# Nanobody design review: a bacterial DUF1905 domain-containing protein

The target is a bacterial DUF1905 domain-containing protein.

Target sequence: MKKYKVTGKIKRFPGKGGWFYVELNKKMSEVLRPLVKNRWPALLAASFTLNQTSWKSSIMPIKEGPLFIALPAKIRKCEQLEEGQKVNIEFLLSDNRIF

Starting nanobody, numbered sequentially along the chain: QVQLQESGGGLVQAGESLRLSCAASGGTFSDSAVGWFRQAPGKEREFVASILGPSGATYAMDFVKGRFTISRDNSKNTLYLQMNSLKPEDTAVYYCAALPLNPDDTDLSRMEYWGQGTQVTVSS

A model of the two together, with the target as the first chain:
Amino acid sequence: MKKYKVTGKIKRFPGKGGWFYVELNKKMSEVLRPLVKNRWPALLAASFTLNQTSWKSSIMPIKEGPLFIALPAKIRKCEQLEEGQKVNIEFLLSDNRIF
Amino acid sequence: QVQLQESGGGLVQAGESLRLSCAASGGTFSDSAVGWFRQAPGKEREFVASILGPSGATYAMDFVKGRFTISRDNSKNTLYLQMNSLKPEDTAVYYCAALPLNPDDTDLSRMEYWGQGTQVTVSS
Repeated sequence: MKKYKVTGKIKRFPGKGGWFYVELNKKMSEVLRPLVKNRWPALLAASFTLNQTSWKSSIMPIKEGPLFIALPAKIRKCEQLEEGQKVNIEFLLSDNRIF
Repeated sequence: QVQLQESGGGLVQAGESLRLSCAASGGTFSDSAVGWFRQAPGKEREFVASILGPSGATYAMDFVKGRFTISRDNSKNTLYLQMNSLKPEDTAVYYCAALPLNPDDTDLSRMEYWGQGTQVTVSS
């Protein structure tokens, strides 16, 4: 199983209830984008780890942009994360799970 | 829980246009993956186009590219499919689908919700 590593600043989508997220860099986004295109849902299931906390979720596309990882409120509270902070996330793609 | 209702189907001539609508209750499209599927008689249901609600990312399959446009109105919690230059092979029941994705709900419901479908018939 290949382990991927992402470093990035926490961002938030604009608008009411906008999600907190971290972008994958351009190179990794282009490598993984073929696994997301032309499928329903256009998501890529993975297990994520940040510091001591792990969760299952999906890598998702941004319109005309990189792929991204959402940060759930439970994880943000547990790790005391805020918008603008730089974080390191590791993930493993799920090969035996349907989303 | 989430309920989806399609409308706008009907019988049209080849080359004409239709606009399908899908209204949702019990959930929001802005926090969901939402999309259109279709199923012609004797064929498997196939994906047509989608919007990933949080980011606005869209995909459409090549067989409809340039002819169909997916869009939404978050204030009305409604998804649309504008279908132009319709062909007889576009004849099918069209379904709206939604997959809630709210990351703050760690109970992570993976339930896909489907409407009952709306018939589109394109005659030559």

All structures and binding outcomes here are computed by a prediction model, not measured.

## CDR3 and CDR2 side chains

The T106R variant is classed as neutral for predicted affinity, so the starting design stays. Neither threonine nor the longer, positively charged arginine makes steady contact with the target from this CDR3 position. Elsewhere, binder L52 loses its contact with target L43, at no apparent cost.

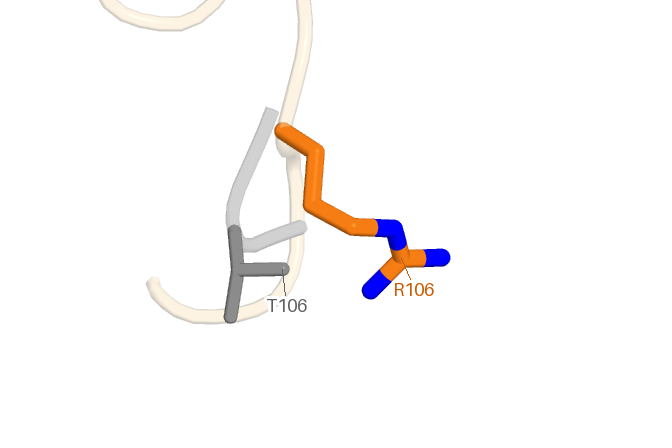
T106R, with no target residue near enough to draw; close-ups show old side chains in gray, new ones in orange and target residues in blue. Each close-up shows one of several predicted models, with close polar atoms joined by dashes; some don't hold up in repeat predictions, and the text doesn't count them.

Given L52R, the model expects weaker binding. This CDR2 leucine sits against a hydrophobic patch formed by target L43, M60, P61 and F68. Arginine gives up that patch and touches only target A42, while other binder contacts shift. A charged group probably fits poorly on such a nonpolar surface.

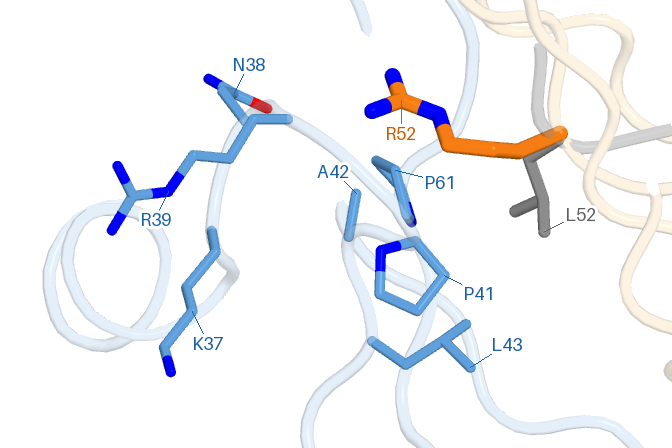
L52R beside target K37, N38, R39, P41, A42, L43 and P61.

L101I/P103F is likely a setback for predicted binding. In CDR3, L101 rests on target W19 and L43, whereas isoleucine finds no steady partner. Phenylalanine at 103 keeps the proline's contact with target W19 and adds M60 and A70. The loss at 101 may outweigh that gain, but the two effects cannot be separated.

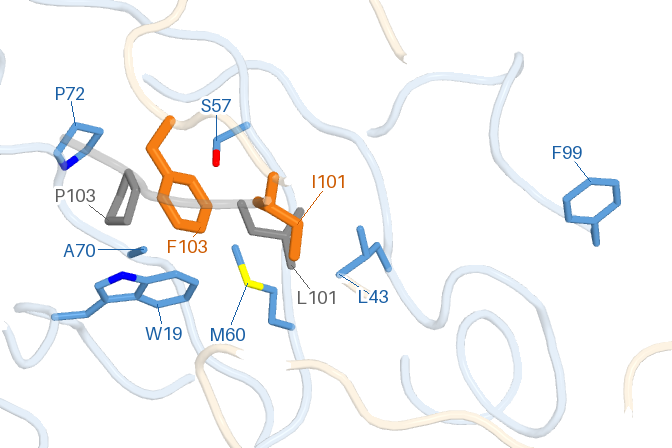
L101I/P103F with target W19, L43, M60, A70 and P72.

Put simply, L99P is predicted to make the binder hold the target less tightly. The CDR3 leucine lies against target P41, and with proline the model cannot place the binder confidently. Proline restricts the backbone and removes its amide hydrogen, which may disturb the loop's shape.

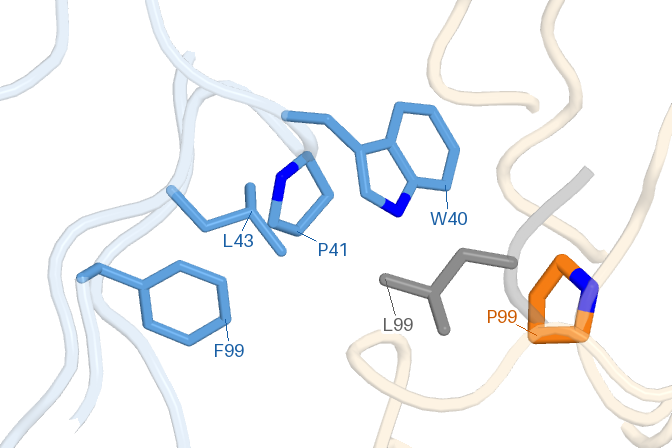
L99P near target W40, P41, L43 and F99.

With L99S, predicted binding stays put. Serine gives up target P41 and only grazes W40, while binder D104 and T106 pick up target P72 and K56, respectively. A large hydrophobic side chain thus seems dispensable at 99, and lost packing alone is unlikely to explain the proline result.

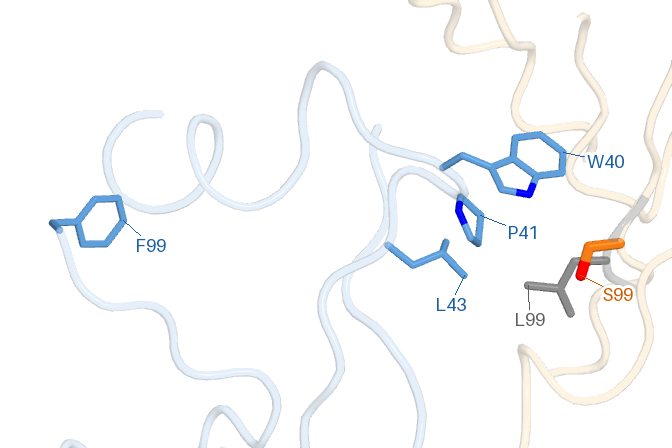
L99S near target W40, P41, L43 and F99.

In the modelled complex, L101F is an affinity-reducing change. Phenylalanine keeps the leucine's contacts with target W19 and L43 and also reaches M60, so the contacts do not explain the decline. The rigid ring may fit this space less comfortably than an aliphatic chain.

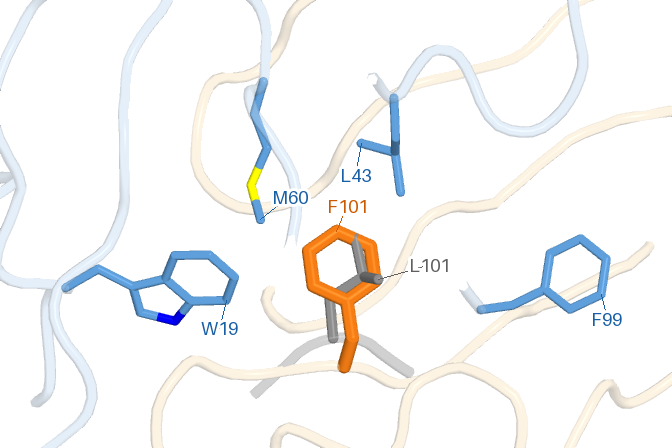
L101F among target W19, L43, M60 and F99.

## Around target W19 and W40

The D31I variant is classed as lowering predicted affinity. Aspartate in CDR1 forms a hydrogen bond with target W19. Isoleucine has no polar side-chain atom and makes no steady contact in its place, which suggests that this position benefits from a hydrogen-bonding group.

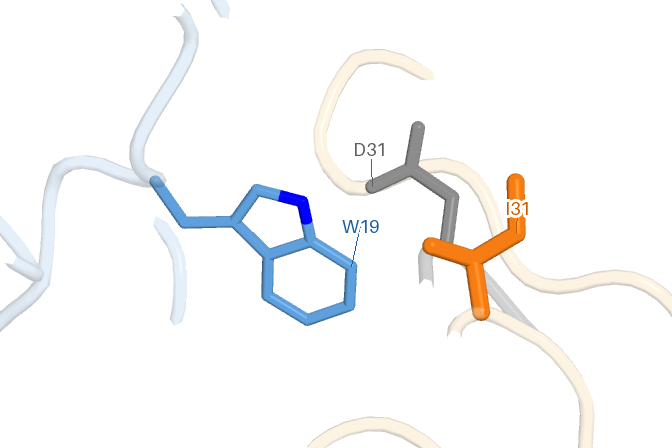
D31I beside target W19.

Given L99G, the model expects diminished binding. The leucine that meets target P41 is gone, and no reliable binding arrangement emerges. Since serine is tolerated here while glycine and proline are not, CDR3 may need a backbone that is neither unusually flexible nor unusually constrained.

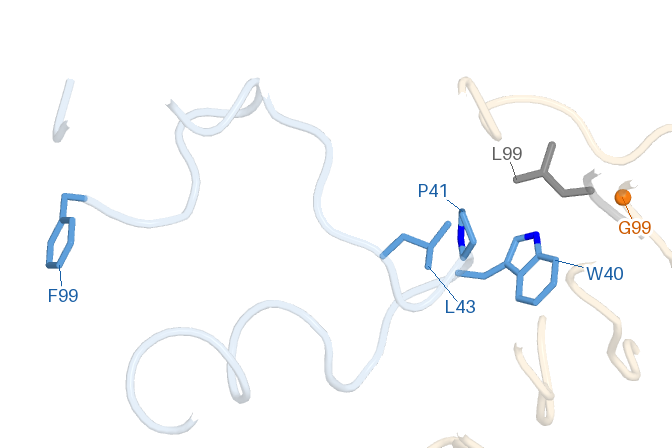
L99G near target W40, P41, L43 and F99.

G35N is likely a step back, by the model's estimate. The CDR1 glycine scarcely reaches target W40, and asparagine packs against it. However, binder A97 loses its packing with that tryptophan and binder E112 loses its hydrogen bond to it. The added side chain seems to crowd the space that W40 occupies.

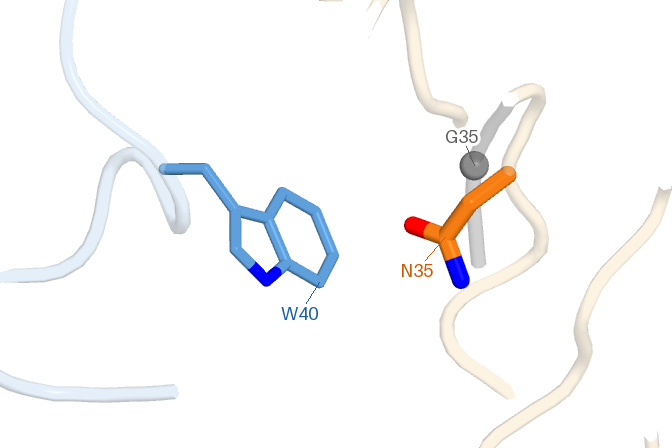
G35N beside target W40.

Put simply, A98L/L101M is predicted to leave the binder holding on much as before. In CDR3, A98 brushes target W40, while leucine there has no steady contact. Methionine at 101 retains target W19 and L43 and adds M60. Phenylalanine reaches the same residues yet fares worse, so flexibility may help, although the accompanying A98L clouds the comparison.

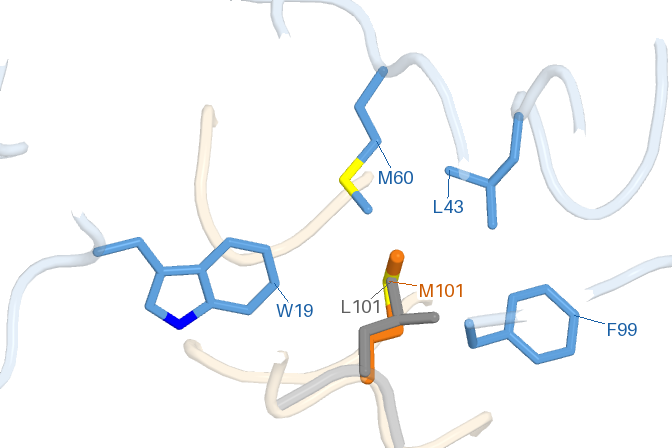
L101M among target W19, L43, M60 and F99.

## CDR2 and the outer part of CDR3

With A57D/D104Q, predicted binding falls sharply. Beforehand, A57 in CDR2 lies against target P61 and I62, and D104 in CDR3 touches target A73 and hydrogen-bonds to its backbone. The variant cannot be placed with confidence. Adding charge beside nonpolar residues or altering the polar contact could each be responsible. The starting design remains the best design so far.

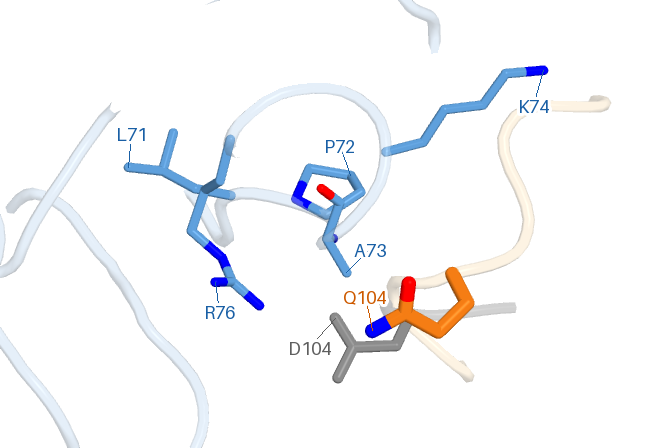
D104Q near target L71, P72, A73, K74 and R76.

In the modelled complex, P54I/R110Y is an affinity-enhancing change. In CDR2, proline touches target W19, while isoleucine spans both W19 and F13, a plausible match of nonpolar side chain to aromatic surface. In CDR3, R110 rests on target F99, which tyrosine only skims, and binder L99 gains contact with target W40. Neither mutation can be credited alone, and both are carried forward.

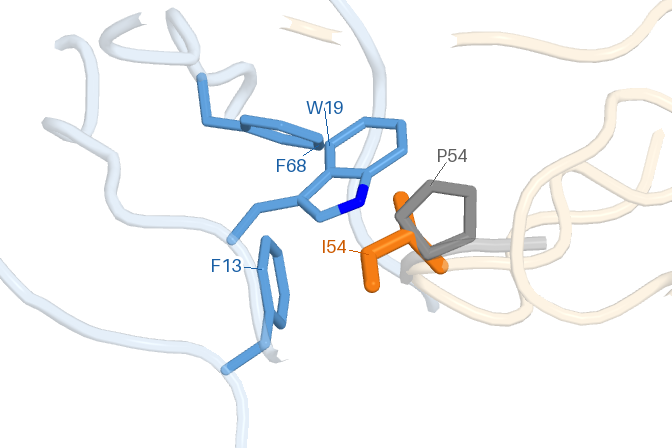
P54I with target F13, W19 and F68.

The I54F/Y59I variant is classed as neutral for predicted affinity against this new best design, and is not kept. Phenylalanine at 54 retains target F13 and W19 and adds K16. Also in CDR2, Y59 covers target V36, K37, A42 and P61, whereas isoleucine meets N38 and A42.

Gains and losses elsewhere may cancel. Binder D31 forms a salt bridge with target K16, and binder F47 and P103 reach target N38 and G18, respectively. Meanwhile, binder S55 loses its packing with target F13 and I62, and binder L101 loses target L43.

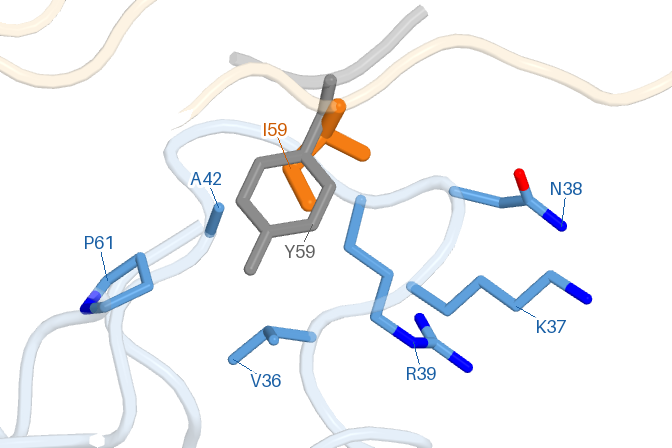
Y59I beside target V36, K37, N38, R39, A42 and P61.

## CDR1 and the edge of CDR2

Given D31N, the model expects improved binding, and the mutation joins the best design so far. Both aspartate and asparagine hydrogen-bond to target W19, so the contacts alone do not explain the gain. Together with the isoleucine result, it suggests that this site prefers a side chain that is polar but uncharged.

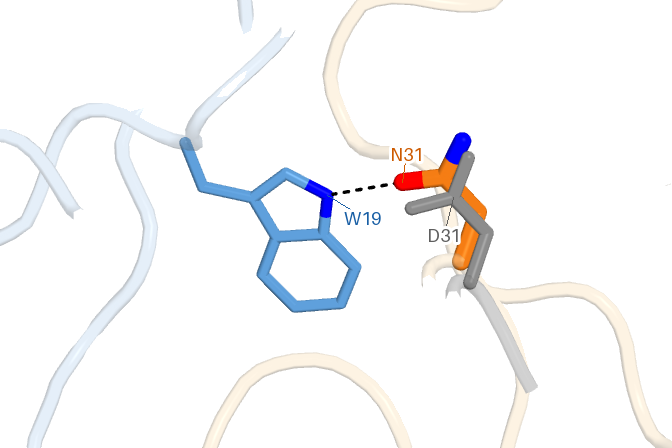
D31N beside target W19.

Y59W is likely a setback for predicted affinity. In the best design so far, the tyrosine touches target K37 and A42. Tryptophan keeps only A42, and binder L52 loses target L43. The larger ring may fit awkwardly and disturb nearby packing, so tyrosine stays.

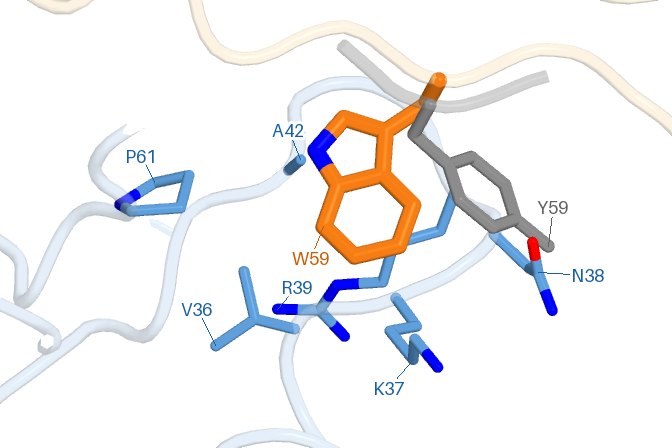
Y59W beside target V36, K37, N38, R39, A42 and P61.

Put simply, S30R is predicted to make the binder grip more tightly, and it is kept. The CDR1 serine has only a glancing contact with target W19, while arginine hydrogen-bonds to the backbone of target P14 and K16. Its length and its hydrogen-bond donors probably let it engage loop carbonyls that serine cannot reach.

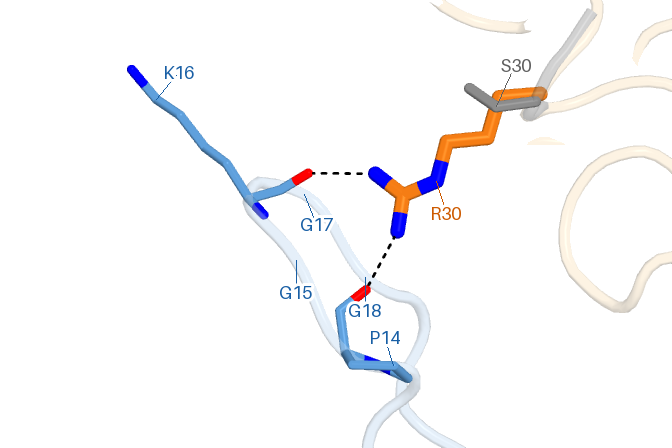
S30R beside target P14, G15, K16, G17 and G18.

With V34M, predicted binding goes down, so valine stays. Either side chain at this CDR1 position only grazes target W40. The losses appear in CDR3, where P103 leaves target P72 and D104 loses a salt bridge with target R76. The longer methionine may act indirectly, by shifting how the binder's loops sit.

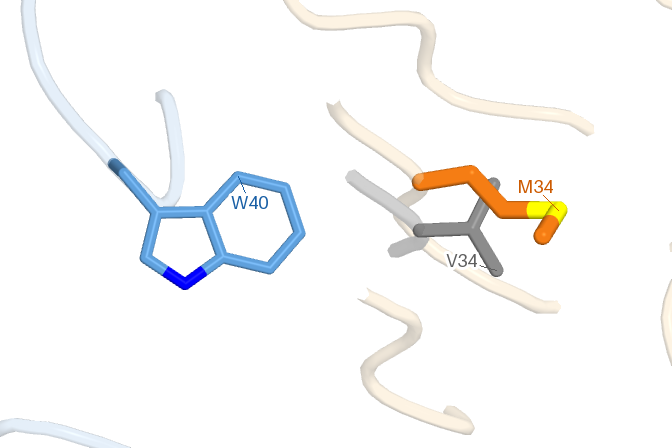
V34M near target W40.

## The whole interface

The best design overall carries S30R/D31N/P54I/R110Y. It is predicted to bind far better than the starting design, and its interface is modelled with confidence.

Final sequence: QVQLQESGGGLVQAGESLRLSCAASGGTFRNSAVGWFRQAPGKEREFVASILGISGATYAMDFVKGRFTISRDNSKNTLYLQMNSLKPEDTAVYYCAALPLNPDDTDLSYMEYWGQGTQVTVSS

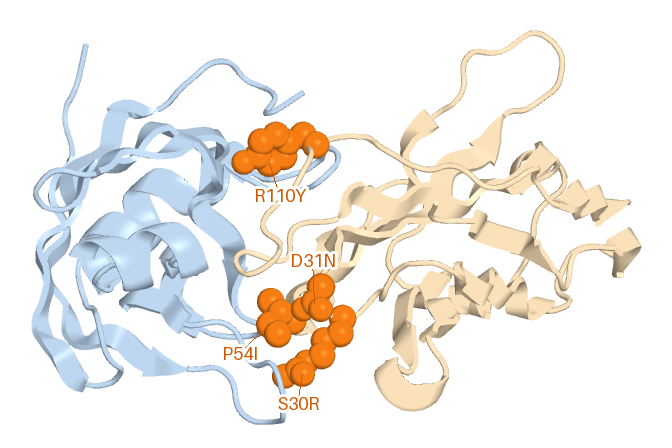
The final complex, with the target pale blue, the binder pale orange and the S30R/D31N/P54I/R110Y side chains as orange spheres.

The predictions favor a binder that surrounds both target W40 and W19. Target W40 is held by binder F37, F47, S50, A97 and E112, the last supplying a hydrogen bond, and glycine at binder position 35 appears to leave it room. Target W19 favors a neutral hydrogen-bonding partner at binder position 31 and nonpolar packing from positions 54, 101 and 103, with leucine a good fit at 101.

In CDR2, the predictions favor L52 on the target's hydrophobic patch, S55 bonded to the backbone of target P61, a small A57, and Y59 beside target K37 and A42. Polar contacts complete the interface: a long donor at binder position 30 for the backbone of target P14 and K16, and aspartate at 104 for target A73 and R76. Binder position 106 tolerates arginine and position 99 tolerates serine, without gain.

On the binder, the predictions argue against arginine at 52, isoleucine at 31, proline or glycine at 99, phenylalanine at 101, tryptophan at 59, and added bulk at 34 or 35. They also disfavor the pair L101I/P103F and, most strongly, A57D/D104Q.